The starting design was a 113-residue nanobody directed at a pectinesterase inhibitor domain-containing protein from Asteraceae.

Target sequence: MLCSFLFLSIHAQTTLIHGTCEICSQQDPLVNYQFCITSLQDASGSRHADIRGLGKISIKLTQKNLTDTRSYIKNLLKNNIKKLNSYVKMRLEDCLELYSDSIADIKRAMDNYKSKHYHEANIQLSSVMEAATTCENGFKEKHKAVTLLTKRNNATFELSVIGLSIMRILQNDAN

Starting nanobody: QVQLQESGGGLVQAGGSLRLSCAASGNTSSLFIMGWYRQAPGKEREFVAAILRSGSTKYADSVKGRFTISRDNAKNTVYLQMNSLKPEDTAVYYCASMHLGYWGQGTQVTVSS

Backbone model:
Amino acid sequence: MLCSFLFLSIHAQTTLIHGTCEICSQQDPLVNYQFCITSLQDASGSRHADIRGLGKISIKLTQKNLTDTRSYIKNLLKNNIKKLNSYVKMRLEDCLELYSDSIADIKRAMDNYKSKHYHEANIQLSSVMEAATTCENGFKEKHKAVTLLTKRNNATFELSVIGLSIMRILQNDAN
Amino acid sequence: QVQLQESGGGLVQAGGSLRLSCAASGNTSSLFIMGWYRQAPGKEREFVAAILRSGSTKYADSVKGRFTISRDNAKNTVYLQMNSLKPEDTAVYYCASMHLGYWGQGTQVTVSS
């Protein structure tokens, strides 16, 4: 067996992100365990964050994905206007509005999260999550799937659900 | 505050169908994700199905193809249509607001062989 001090130290560092993602995915079927692990492990500062810090990181990652996706949509509309059929163009414009509104929501969610106003942060982050699914569902014509934004919408959804799940843990502990 | 009330449980023979309802009251504008869970005697509570306000759904593998979750946002009601019921589906079924922590009291579903 490994030395107890080294084993406990490695186990403690390894288990916080893994333990948080395990609890979240066990309590919340919308949390993807592996996505939770990889996204949090790749984030700057996550190795030393407590559970509340991991929630803050999840909101930061969501905000970055929102701003990146809004820019991506703007570029698609600007650079491909004549190549897009009217249905796809209209759905991209719908998504641009949804992502623009979500950027405002995620900023308010971060402020409320920092202030431990978790109920308000939850509502704002849930609205961001819903915007991603609304954007994606808009592309589901009955006979043709459009996947232009699918990876980005999925990232928005999964990152926001991590934050929502962590806030659930924090609210339960506050009791 | 939100209150959730399940109804529609009962006794049914294997292969039969039941439809559960979950009526929400109170501040329902915050109910983005609603779900159904179940707990059989001596077992852990398990996820059954979820539905987002946008209409997107998720199902546990054990019920996929047999159960359908739906919602009527105007009535603040979520439904679980359960078809091709098996004795293994016997449990107390709970409606829940995901991420906000509201739970109903549960409704018993018993599937006899």

Residues are numbered sequentially along each chain, not by an antibody scheme. All structures were predicted, and every outcome reflects a computed interface score that no experiment has confirmed.

The nanobody sat across a helical face and a neighbouring loop. In CDR1, F32 lay over target I123, S126, S127 and E130. In CDR2, R53 formed a salt bridge with target E130, while S54 and S56 hydrogen-bonded to target T133 and N137. In CDR3, H99 hydrogen-bonded to target D28 and, through its backbone, to target N122. Binder I33, F47, K58 and M98 gathered around the target loop at P29 and L30.

## Round 1: G101F

G101F, in CDR3, was predicted to be damaging. The glycine had only grazed target R168, whereas phenylalanine rested against it, and binder H99 reached target M129. These added contacts do not explain the decline, though the loop may have needed glycine's flexibility. The baseline stayed unchanged.

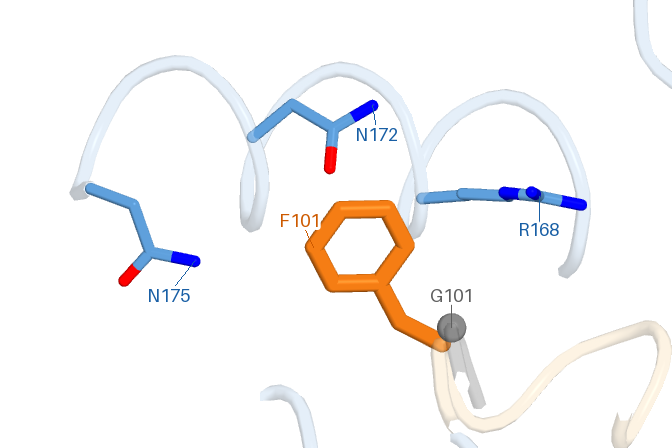
G101F beside target R168, N172 and N175, with the old side chain in gray, the new one in orange and target residues in blue. In every panel, a dashed line is a polar contact in that particular model; the discussion ignores those that don't recur across predictions.

## Round 2: I33L

The CDR1 substitution I33L was predicted to be tolerated, with no real change. Isoleucine had touched target L30 and M129, and leucine kept only L30. Binder H99 picked up M129 but lost its packing against target D28. The exchanges apparently balanced, and the substitution was not kept.

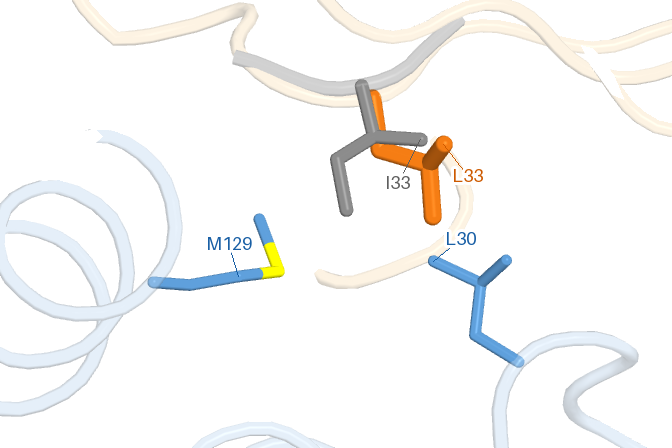
I33L with target L30 and M129.

## Round 3: S54D and S56R

Together, S54D and S56R in CDR2 were inferior by the score. The serines had hydrogen-bonded to target T133 and N137. Aspartate took over the N137 bond, leaving arginine only brushing target T133 and F157. Binder S30 and F32 also left target I123, and binder L52 left T133. Charged groups may fit this neutral polar patch poorly, but neither substitution was isolated. Both were dropped.

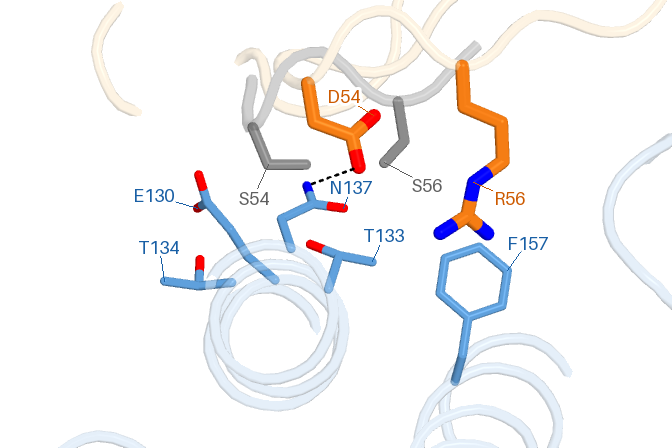
S54D and S56R with target E130, T133, T134, N137 and F157.

## Round 4: H99Y

H99Y, in CDR3, was predicted to be advantageous and became the baseline. Tyrosine preserved histidine's hydrogen bond to target D28, its backbone bond to N122 and its packing against D28 and L164, and it added contact with target L30. The larger ring probably filled this partly hydrophobic site better while still offering a donor to the carboxylate.

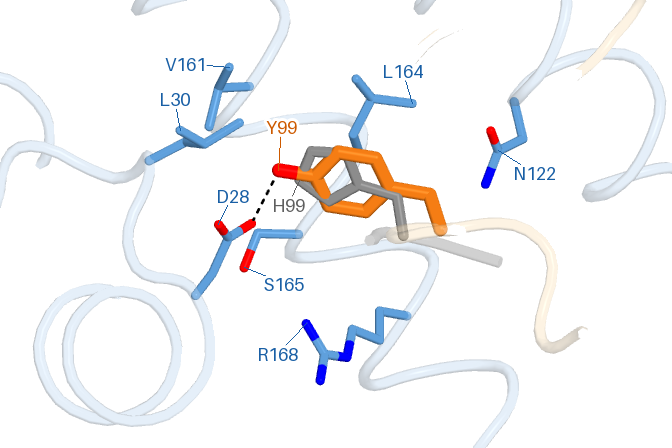
H99Y with target D28, L30, N122, V161, L164, S165 and R168.

## Round 5: F32Y and I33V

The CDR1 pair F32Y and I33V was superior by the score, and both were carried forward. Tyrosine remained over target S126, S127 and E130 but gave up I123, while valine kept isoleucine's contact with target M129. No new contact accounts for the gain. A hydroxyl may suit those polar neighbours, although the credit cannot be divided between the two substitutions.

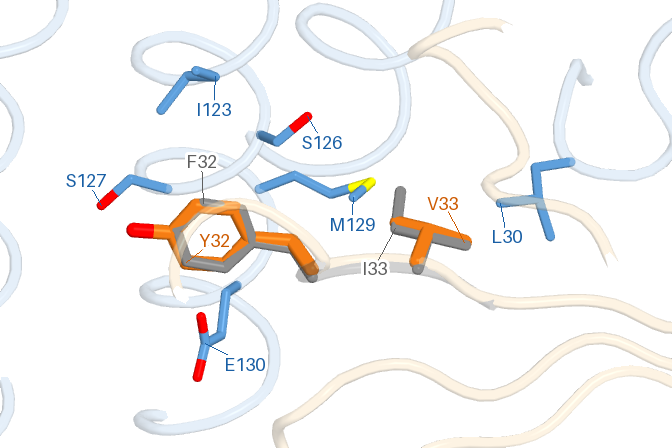
F32Y and I33V with target L30, I123, S126, S127, M129 and E130.

## Round 6: S30Y and Y32R

Combining S30Y with Y32R in CDR1 was predicted to be damaging, so the baseline stood. Binder position 30 still touched target I123. Arginine retained the contacts of Y32 with target S126, S127 and E130 and added a salt bridge to E130, while binder L52 lost target M129. The charge pair may have been a poor trade for a flat ring, or the tyrosine at 30 may have been too bulky.

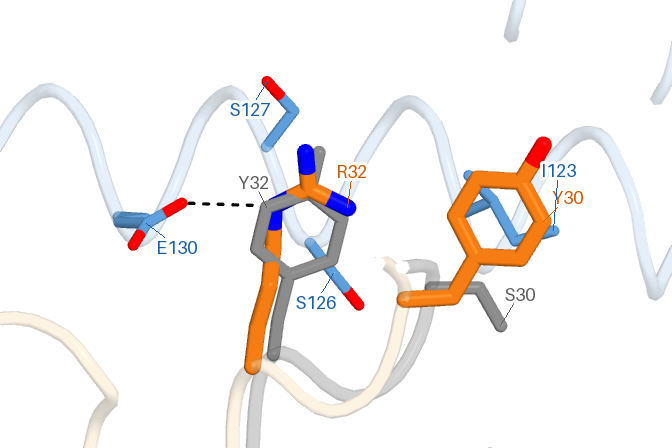
S30Y and Y32R with target I123, S126, S127 and E130.

## Round 7: S30I

On its own, S30I left the score about level and was not adopted. Isoleucine met target I123 as serine had, and binder K58 gained contact with target P29. A hydrophobic partner for I123 was chemically reasonable but brought no evident benefit.

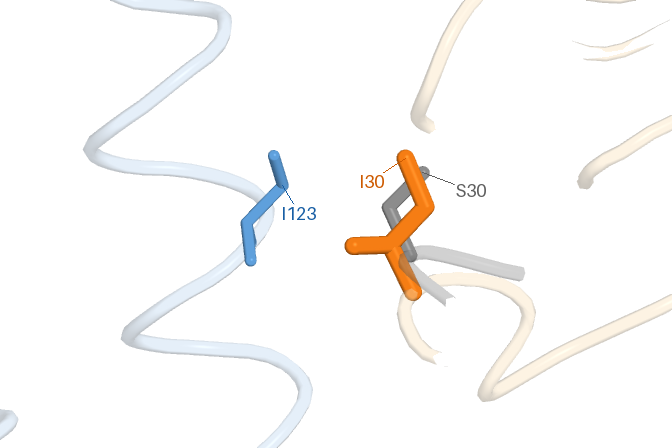
S30I with target I123.

## Round 8: L52G and Y99P

L52G in CDR2 with Y99P in CDR3 was predicted to be severely damaging and was discarded. The variant could not be placed reliably on the target. Glycine removed the side chain that had covered target M129 and T133. Proline removed the ring and hydroxyl serving target D28, L30 and L164, and it has no backbone NH to donate. Either change could have been enough.

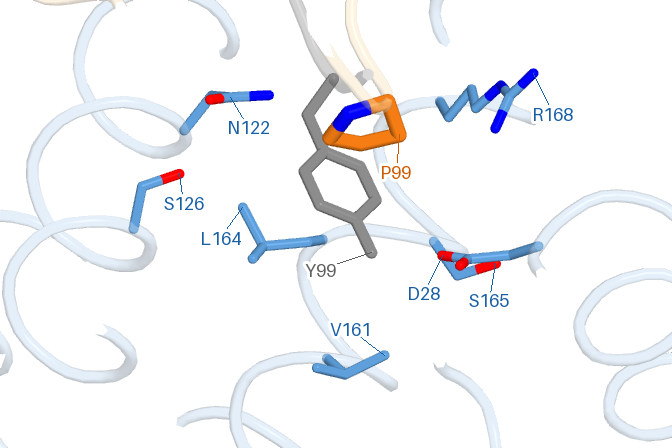
Y99P, with the variant laid onto the earlier design's pose, beside target D28, N122, S126, V161, L164, S165 and R168.

## Round 9: L52N and K58I

By the score, L52N with K58I, both in CDR2, was inferior and was not retained. Asparagine traded leucine's packing on target M129 and T133 for contact with E130 and a hydrogen bond to T133. Isoleucine kept target L30 and added P29. Binder R53 and S54 made new hydrogen bonds to E130, but the R53 salt bridge and the bond from binder S56 to target N137 disappeared. The new polar contacts apparently did not repay those losses, though neither substitution was tested alone.

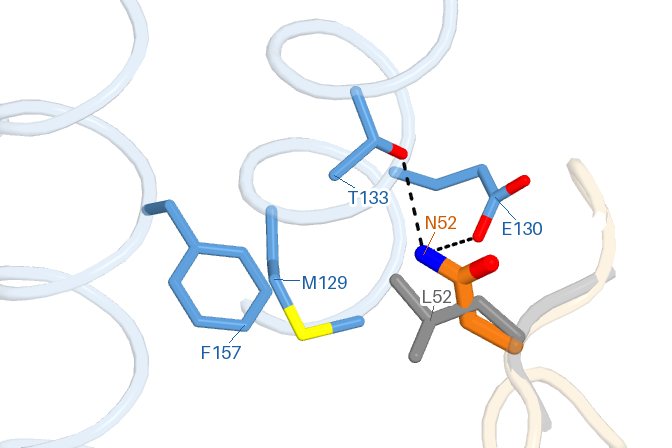
L52N with target M129, E130, T133 and F157.

## Round 10: S54A

S54A was predicted to be tolerated, making little difference, and serine stayed. Alanine replaced the hydrogen bond to target T133 with packing, and its backbone bonded to target N137 as binder S56 let go of that residue. The hydroxyl at this CDR2 position therefore looked dispensable.

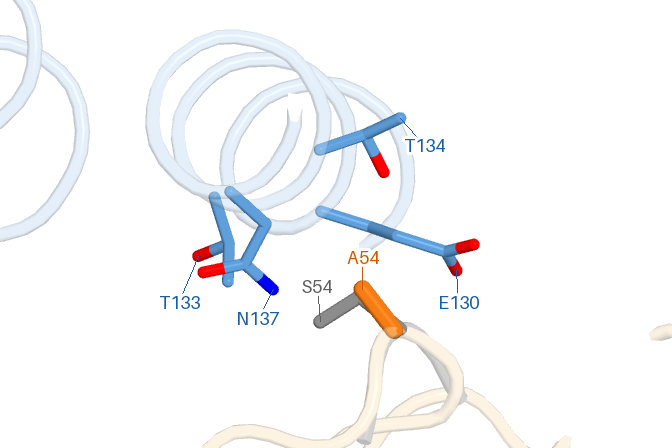
S54A with target E130, T133, T134 and N137.

## Round 11: Y99H and L100Y

In CDR3, Y99H paired with L100Y proved inferior by the score, and neither was kept. Histidine held the bonds to target D28 and N122 and the contact with L164, but no longer packed against target D28 or L30. Tyrosine at 100 added target H119 to leucine's N122 contact. Elsewhere, binder V33 and K58 gained contacts with the target loop, and binder L52 lost M129. Reversing round 4 plausibly caused the decline, leaving the effect of L100Y uncertain.

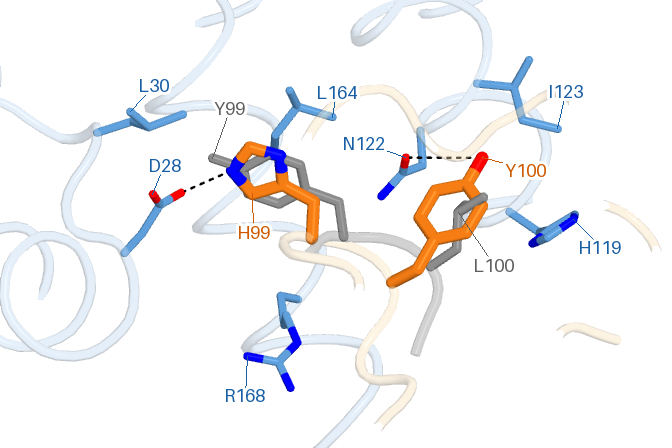
Y99H and L100Y with target D28, L30, H119, N122, I123, L164 and R168.

## Round 12: Y99F

The single substitution Y99F was predicted to be strongly damaging, and tyrosine remained. Phenylalanine still lay against target D28, L30 and L164 and even reached V161 and S165, but both the D28 hydrogen bond and the backbone bond to N122 were gone. Binder L52 and M98 also lost target M129 and P29, respectively. Since only a hydroxyl had been removed, its bond to D28 probably held the ring, and with it the loop, in position.

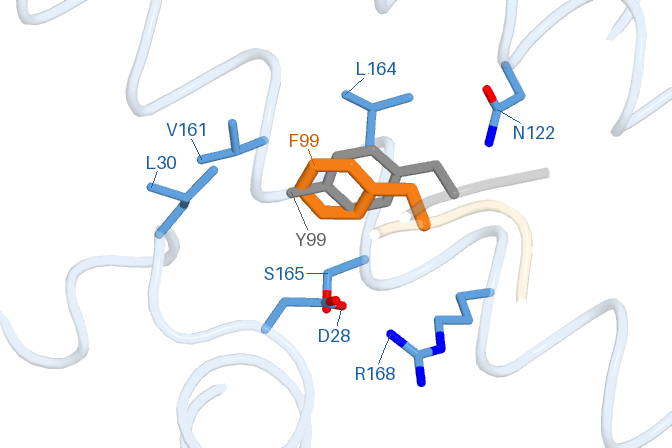
Y99F with target D28, L30, N122, V161, L164, S165 and R168.

## Round 13: L52Y and R53P

L52Y with R53P was far inferior by the score and was set aside. No trustworthy binding pose emerged. Leucine had fitted against target M129 and T133, and arginine had paired with target E130. A larger ring may have crowded the helix, or proline may have distorted CDR2 while removing the charge.

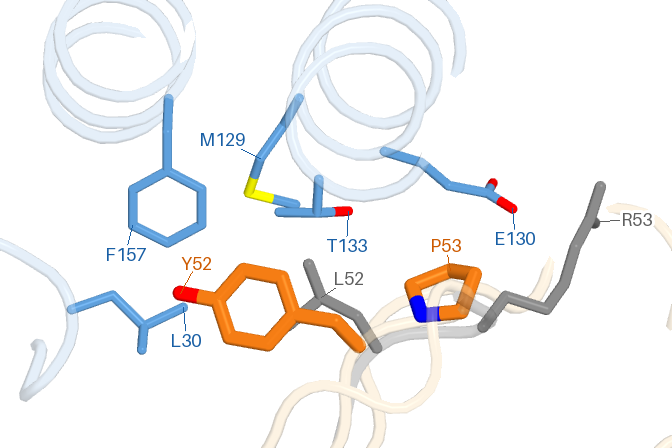
L52Y and R53P, with the variant laid onto the earlier design's pose, beside target L30, M129, E130, T133 and F157.

## Round 14: S56P and Y99P

Introducing S56P and Y99P was predicted to be severely damaging, and the baseline held. The position of the nanobody was again too uncertain to read contacts. The prolines removed the side chains that had hydrogen-bonded to target N137 and D28. Given round 12, losing Y99 could explain the result without any contribution from S56P.

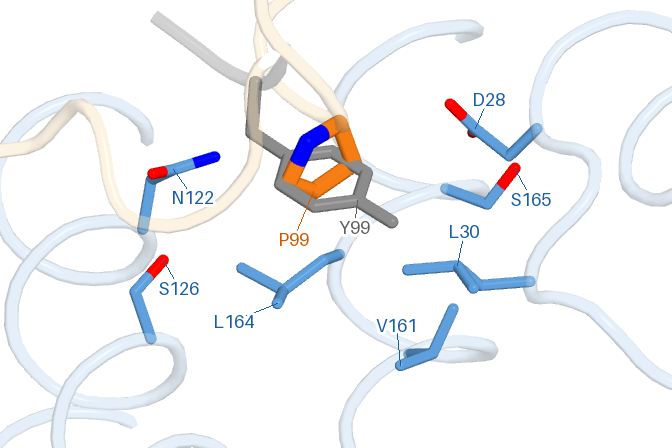
Y99P with target D28, L30, N122, S126, V161, L164 and S165.

## Round 15: S30I and S56N

S30I together with S56N was predicted to be advantageous and became the baseline. Asparagine kept serine's hydrogen bond to target N137 and also packed against T133. As in round 7, isoleucine touched target I123 and binder K58 gained P29. Because S30I alone had been neutral on the same baseline, the longer reach of N56 was the likely source of the gain, possibly helped by the pairing.

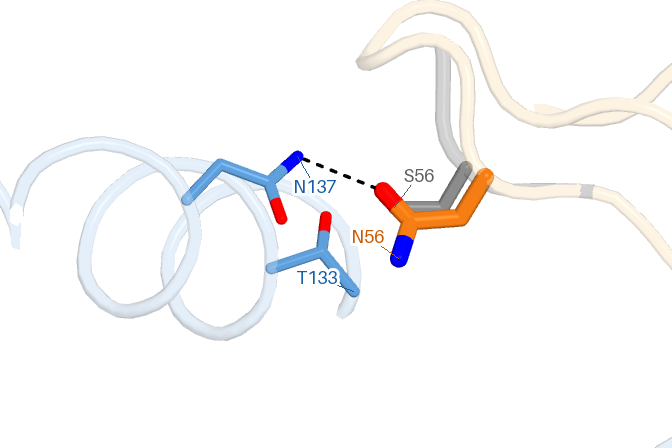
S56N with target T133 and N137.

## The resulting design

The best design carried S30I, F32Y, I33V, S56N and H99Y. It was far superior to the start by the score, and its interface was predicted with confidence.

Final nanobody: QVQLQESGGGLVQAGGSLRLSCAASGNTSILYVMGWYRQAPGKEREFVAAILRSGNTKYADSVKGRFTISRDNAKNTVYLQMNSLKPEDTAVYYCASMYLGYWGQGTQVTVSS

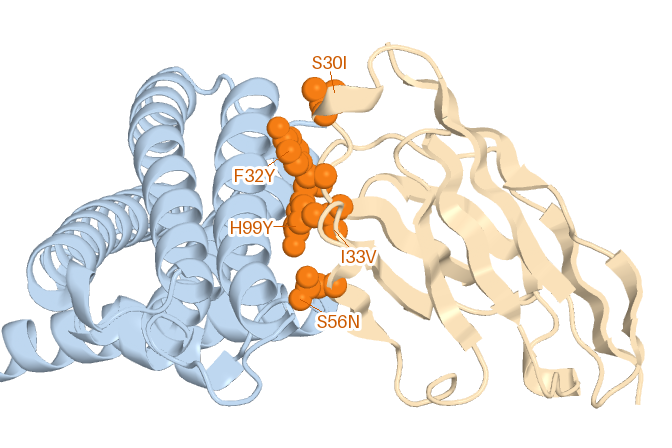
The whole final complex, with the target in pale blue, the binder in pale orange and the side chains that differ from the start as orange spheres.

## What the target wants

The predictions most clearly favored a ring with a hydrogen-bond donor at binder position 99, reaching target D28 beside L164 while its backbone bonded to N122. Tyrosine did best, histidine less well and phenylalanine poorly.

Along the helical face, they favored Y32 over target S126, S127 and E130, with compact hydrophobic V33 and L52 against M129, and a neutral amide at 56 spanning T133 and N137. Much of that evidence came from paired substitutions. Binder R53 stayed against target E130, although without its salt bridge in the final model, and binder F47, K58 and M98 covered target P29. Position 30 accepted serine or isoleucine, and position 54 serine or alanine.

The predictions argued against removing the donor at 99 or placing phenylalanine at 101. Variants with proline in CDR2 or CDR3, a replaced L52, or new charges at 32, 54 and 56 also fared worse, always in combinations. Extra contacts alone did not reliably improve predicted binding, and every gain came from modest substitutions that preserved the existing hydrogen bonds.